The target is a DUF1033 family protein from Planococcaceae: MEWNWNKTSINLPYSYENLKTLLDTICKKENEFPQVDFCMWCDNLTMAWDEEDLDDQDQLAFGIARDIEAQWDLYWYEFYSHEQLRKMDLTKLEFPPDWFKEFAVELAEK

The starting binder is a nanobody, numbered sequentially along its chain: QVQLQESGGGLVQPGGSLRLSCAASGFPVSDDDMSWVRQAPEKGLEWVSTIRGGSGRTYYKDSVKGRFTVSRDNAKNTLYLQMNSLKPEDAAQYYCARRQRLPDDPIYIREILRGQGTQVTVSS

Backbone model:
Amino acid sequence: MEWNWNKTSINLPYSYENLKTLLDTICKKENEFPQVDFCMWCDNLTMAWDEEDLDDQDQLAFGIARDIEAQWDLYWYEFYSHEQLRKMDLTKLEFPPDWFKEFAVELAEK
Amino acid sequence: QVQLQESGGGLVQPGGSLRLSCAASGFPVSDDDMSWVRQAPEKGLEWVSTIRGGSGRTYYKDSVKGRFTVSRDNAKNTLYLQMNSLKPEDAAQYYCARRQRLPDDPIYIREILRGQGTQVTVSS
């Protein structure tokens, strides 16, 4: 079976700068994109850059994007079964308030 | 029936080393992406590292890069995490996890299998 890219409303090219911009935006109350769409964009980034030779800055961005997509799965799995998640409107789900801020700080430290 | 069992945790001083093991049964450890995750008392679950199914390419959370090494032994069907230069912030319950991408899911959520974990304590 062939795998498709995740669907997301975020169409930005994959880059360190766009990851930084999205992280800075998601941390603000005026953010308009669903958190799930950002996590899907991060997973798509990790698929696009899989097996690629990356410079130091892009390696950091790749690691943080992979951390974000993994944390999304891990968090909701602790509260809901897979069947429950399939029935939910995931665009309404939000992480605890400080999680994206921590990723933003980590990304900025290089 | 698929199972994961972690071992190798313990008490170590800052700067010390530990090697964690994760015995897999019911599936080949090399077929799927395998991850180490950890849970500290004041944090939720945190991704630490991944080894790709097939290729064996490894990825690390930035805070452990250069100190931790994930590996596998296909003959023993076992995943390992070598942890060097341990810091107090590394203290946590460590789990190995298989994260599977499900086809035809309308939403991206991987199915996760993990064991009961093994405790790592870092103190002088």

All structures and binding outcomes here are computational predictions, not measurements.

Q: Does R99W/I107P, in CDR3, hurt the starting binder's predicted binding?

A: No, it helps, and this candidate becomes the reference. R99 forms salt bridges with target E69 and D73, whereas W99 lies against target A70, D73 and L74. Burying a large ring there may be worth more than the charge pairs. Position 107 hardly meets the target before or after, but the two edits' effects cannot be separated.

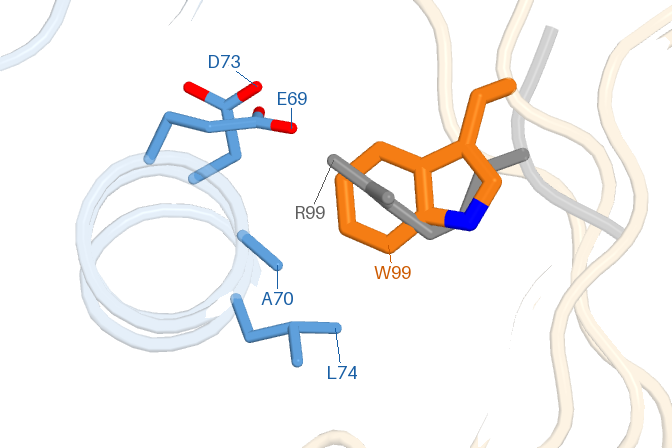
R99W, with the old side chain gray, the new one orange, and target E69, A70, D73 and L74 blue. Dashes in these pictures mark polar contacts in a single prediction; some don't hold up in repeat predictions, and the text doesn't count them.

Q: Would you expect the CDR3 edits Y108M/R110K/E111K to destabilise the complex?

A: No, it is likely stabilised, and this candidate is the new reference. Y108 rests on target V36, M40 and L90. The flexible M108 instead fits against target C39, M40, D43, E69 and W72, its backbone hydrogen-bonding to N6. K110 keeps the salt bridges to target E69 and D73 and adds backbone hydrogen bonds, while position 111 stays peripheral. The loop may fit better overall, though no single edit can be credited.

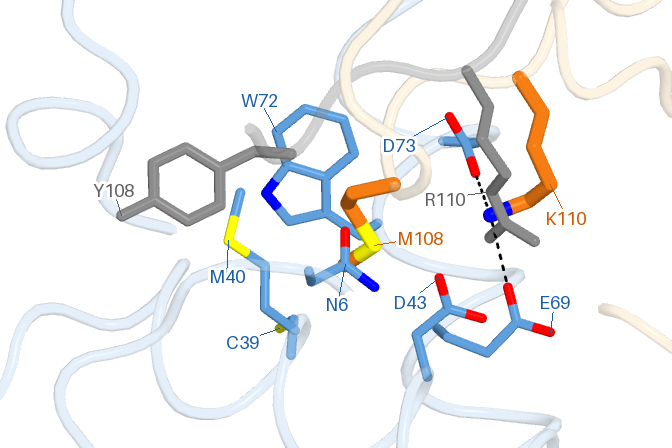
Y108M and R110K among target N6, M40, D43, E69, W72 and D73.

Q: How would you characterise the binding outcome of Y59E, in CDR2?

A: Predicted binding improves, so Y59E joins the reference. Glutamate gives up tyrosine's hydrogen bonds to target D50 but still lies against F62 and R66. Binder R52 gains a hydrogen bond to target T46, and binder R57 gains bonds to target Q59 and the W49 backbone. Removing the bulky ring may let these arginines settle.

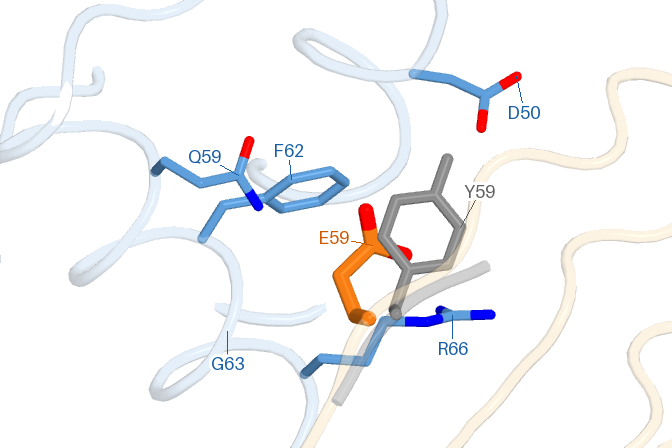
Y59E beside target D50, F62 and R66.

Q: Claim: the D33R/M108D candidate and the reference bind about equally. True or false?

A: False; the candidate is predicted to bind worse and is dropped. In CDR1, D33 pairs with target R66; R33 reaches target E69 but puts positive charge beside R66. In CDR3, D108 meets only target M40 and L90, losing most of methionine's packing. Repulsion, a charge on a nonpolar surface, or both could be responsible.

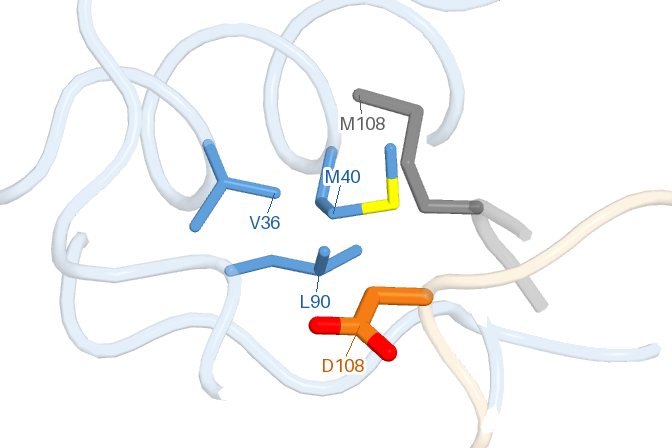
M108D near target V36, M40 and L90, with the old binder laid onto the new pose.

Q: For R52I/R57F/K111V, in which direction, if any, does binding change?

A: Steeply downward in the prediction, so the reference stands. In CDR2, R52 forms a salt bridge with target D50 and hydrogen-bonds to T46, while R57 bonds to the target backbone at W49, D50 and E52. Their nonpolar replacements cannot make these bonds and only graze the surface. That loss probably matters more than V111 settling against target H82.

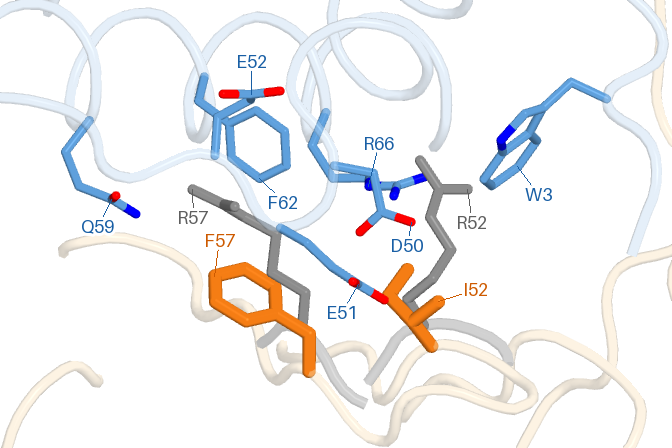
R52I and R57F near target W3, D50, E52, F62 and R66.

Q: Does S55T/E59Y/M108Y hurt binding?

A: Yes, predicted binding suffers badly, and none of the edits is kept. Y59 regains a hydrogen bond to target D50, but binder R57 loses target Q59 and F62. Y108 sits on target M40 and L90, abandoning methionine's contacts with C39, D43, E69 and W72. T55 trades a bond to target D50 for contact with E51. The returning tyrosines are plausible causes, though their shares are unresolved.

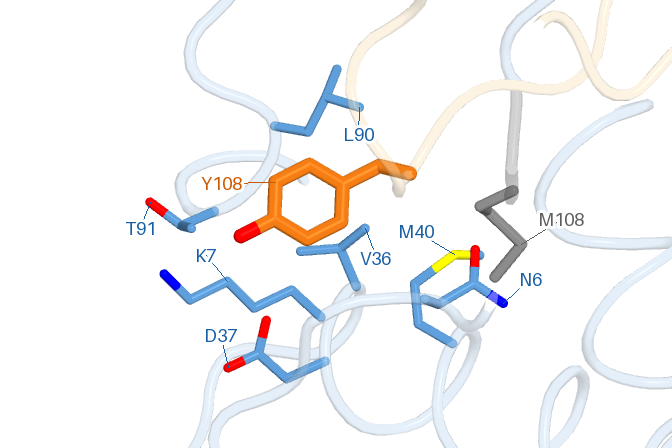
M108Y near target N6, V36, M40 and L90.

Q: Would you expect R52K, in CDR2, to destabilise the complex?

A: Yes, it is likely destabilised, so R52 stays. Lysine preserves the salt bridge to target D50 but loses the hydrogen bonds to T46 and the contact with W3. Binder D33 also loses its pairing with target R66. Charge alone seems insufficient here: arginine's broad guanidinium group can engage more partners at once.

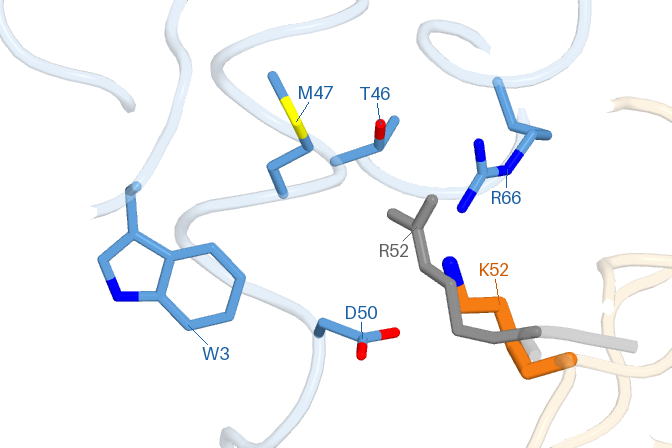
R52K beside target W3, T46, D50 and R66.

Q: How would you characterise the binding outcome of E59Q?

A: Predicted binding is essentially unchanged, and the reference keeps E59. Glutamine covers target F62 and R66 as glutamate does, adding a hydrogen bond to R66. This suggests that the gain from Y59E does not depend on negative charge.

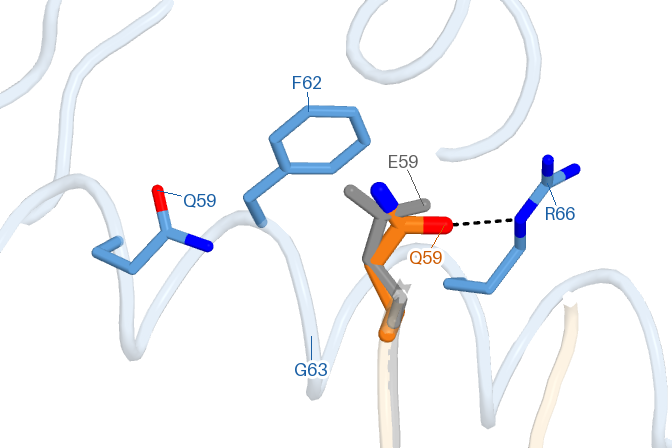
E59Q beside target F62, G63 and R66.

Q: Claim: the R57W candidate and the reference bind about equally. True or false?

A: False; modelled binding is weaker, and R57 stays. Tryptophan lies against target E51 and F62 but makes none of arginine's hydrogen bonds to target Q59 or the backbone of W49, D50 and E52. This stretch appears to reward hydrogen-bond donors over aromatic bulk.

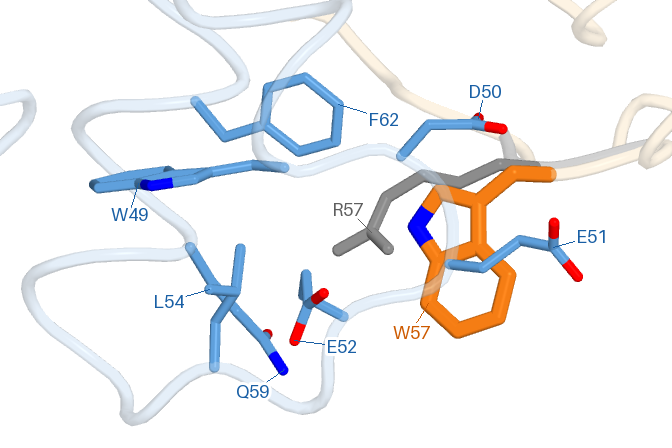
R57W near target W49, D50, E51, E52, Q59 and F62.

Q: For K110Y/I112K, in CDR3, which way, if any, does binding move?

A: Downward: computed binding deteriorates greatly, and the candidate is set aside. Y110 hydrogen-bonds to target D43 but forfeits lysine's salt bridges to E69 and D73. K112 pairs with target D73, where isoleucine offers nonpolar contact, and still touches Y77. Moving the positive charge along the loop apparently serves this acidic patch poorly, although neither edit is tested alone.

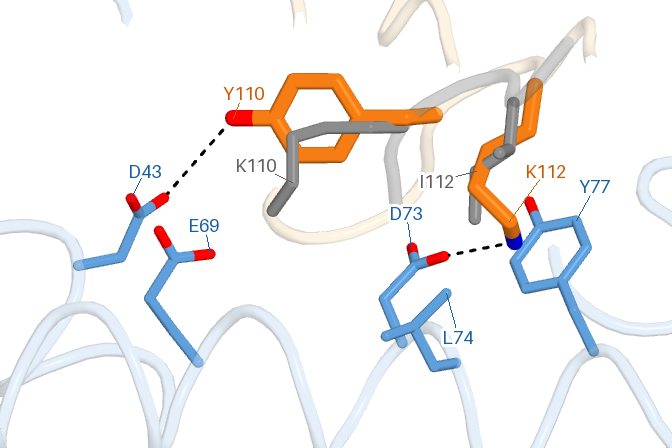
K110Y and I112K beside target D43, E69, D73 and Y77.

Q: Does K111N, in CDR3, hurt binding?

A: No, predicted binding is about the same, and K111 is retained. Lysine and asparagine both merely brush target Y77 and H82, so this side chain probably contributes little.

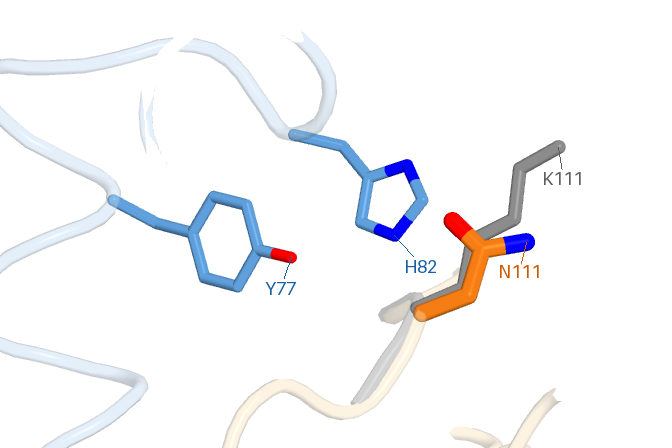
K111N near target Y77 and H82.

Q: Would you expect E59K to destabilise the complex?

A: Yes, it is likely destabilised severely, so E59 remains. Lysine keeps contact with target F62 but not R66. Nearby, binder R52 and S55 lose hydrogen bonds to target T46 and D50, respectively. Since neutral glutamine is tolerated, the likely problem is added positive charge near target R66 and the binder's own arginines.

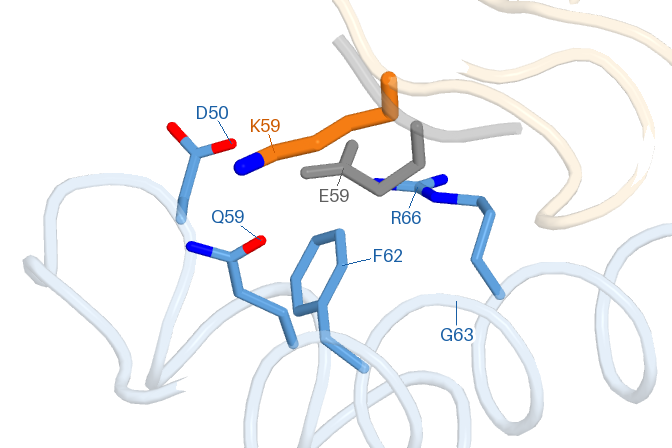
E59K beside target D50, F62 and R66.

Q: How would you characterise the binding outcome of R52I/R57Y?

A: Predicted binding is greatly impaired, and the reference holds. I52 scarcely reaches target R66, and Y57 finds no lasting contact despite its hydroxyl. The arginines' network around target D50 disappears. With position 111 untouched this time, replacing the CDR2 pair is enough for a large loss.

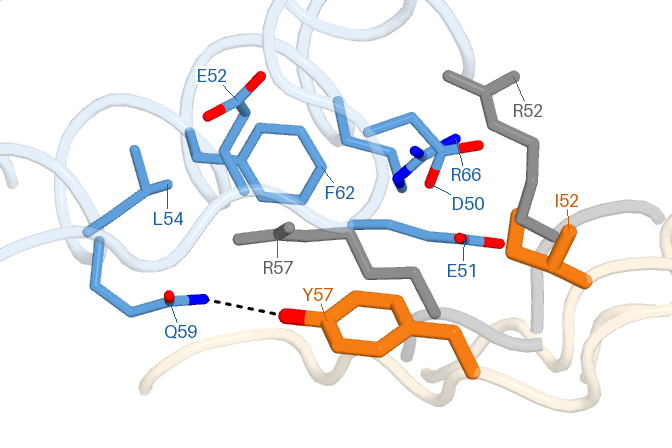
R52I and R57Y near target D50, E52, F62 and R66.

Q: Claim: the R52K/E59Y/P107I candidate and the reference bind about equally. True or false?

A: False; the candidate is predicted to bind far worse and is discarded. K52 lacks arginine's bonds to target T46 and D50 yet remains near the positive R66. Y59 bonds to target D50, while binder R57 loses its hold on the W49 and D50 backbone. I107 meets target L90 instead of proline's partners N4, W5 and N6. K52 and Y59 are each unfavourable separately, so the cost of P107I, if any, is unknown.

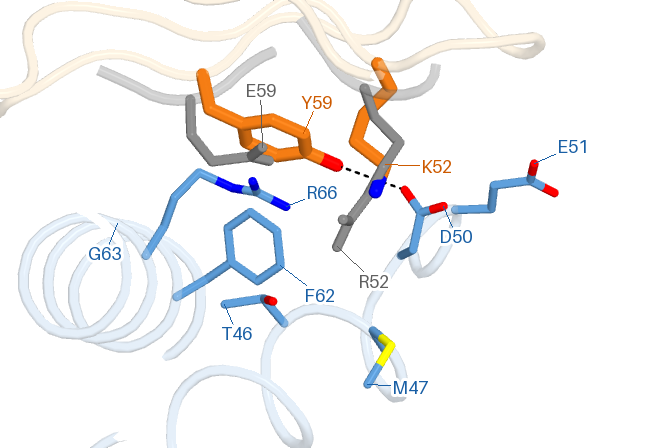
R52K and E59Y among target T46, D50, F62 and R66.

Q: For S55N/E59I, in CDR2, what is the direction of any change in binding?

A: No clear shift is predicted, and the reference stays. N55 keeps serine's hydrogen bond to target D50, and I59 keeps the packing against target F62 and R66. Target R66 loses its salt bridge with binder D33 but gains hydrogen bonds to binder S35 and T50, perhaps in compensation. Again, binder position 59 seems not to need an acid.

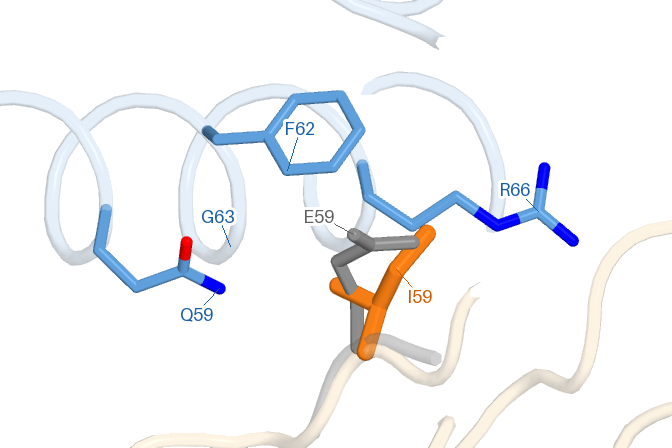
E59I beside target F62, G63 and R66.

Q: Does S55T alone hurt binding?

A: No, computed binding is essentially unchanged, and S55 is kept. Threonine's hydroxyl maintains the bond to target D50, and extra contact with D50 and E51 brings no evident benefit. This points to the tyrosines as the trouble in S55T/E59Y/M108Y.

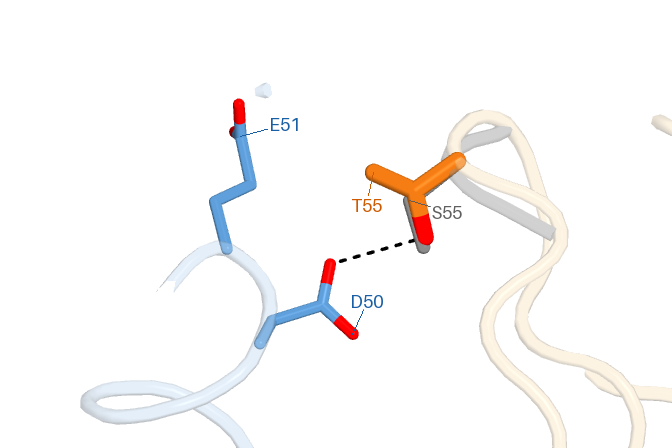
S55T beside target D50 and E51.

Q: Would you expect T50A, in CDR2, to destabilise the complex?

A: No, stability likely stays the same, and the edit is not adopted. Threonine rests against target R66, which the shorter alanine hardly reaches, so that contact appears dispensable.

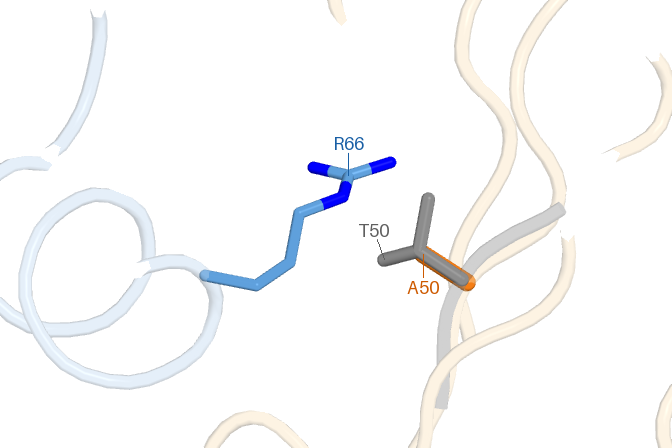
T50A beside target R66.

The best design overall carries Y59E/R99W/I107P/Y108M/R110K/E111K. It is predicted to bind far better than the starting nanobody, with a confidently modelled interface.

Its sequence is: QVQLQESGGGLVQPGGSLRLSCAASGFPVSDDDMSWVRQAPEKGLEWVSTIRGGSGRTEYKDSVKGRFTVSRDNAKNTLYLQMNSLKPEDAAQYYCARWQRLPDDPPMIKKILRGQGTQVTVSS

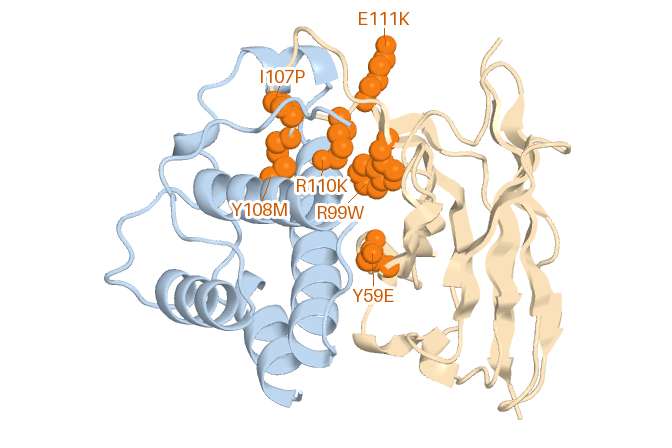
The final complex, with the target pale blue, the binder pale orange, and side chains that differ from the start as orange spheres.

Against this target, the predictions favour arginines at binder positions 52 and 57, donating hydrogen bonds to the acidic stretch around target D50. Lysine at 52, tryptophan at 57 and uncharged replacements for both all fare worse. Binder position 59 suits a medium-sized side chain against target F62 and R66: glutamate, glutamine or, alongside S55N, isoleucine. Tyrosine and especially lysine are best avoided there.

In CDR3, where the evidence comes mostly from combined edits, the predictions favour tryptophan at 99 against target A70 and L74, proline at 107 beside target N4 to N6, and methionine at 108 against target M40 and W72. They also favour a positive side chain at 110 facing target E69 and D73, and isoleucine at 112 on target Y77. Candidates with tyrosine or aspartate at 108, with the charge moved from 110 to 112, or with arginine replacing D33 beside target R66 do worse.

The binder's framework residues V37, L45, W47 and K61 also contact the target, as do R101, D105 and I109 in CDR3, but none of these is varied. Binder positions 50, 55 and 111 tolerate the single edits tried with little predicted effect.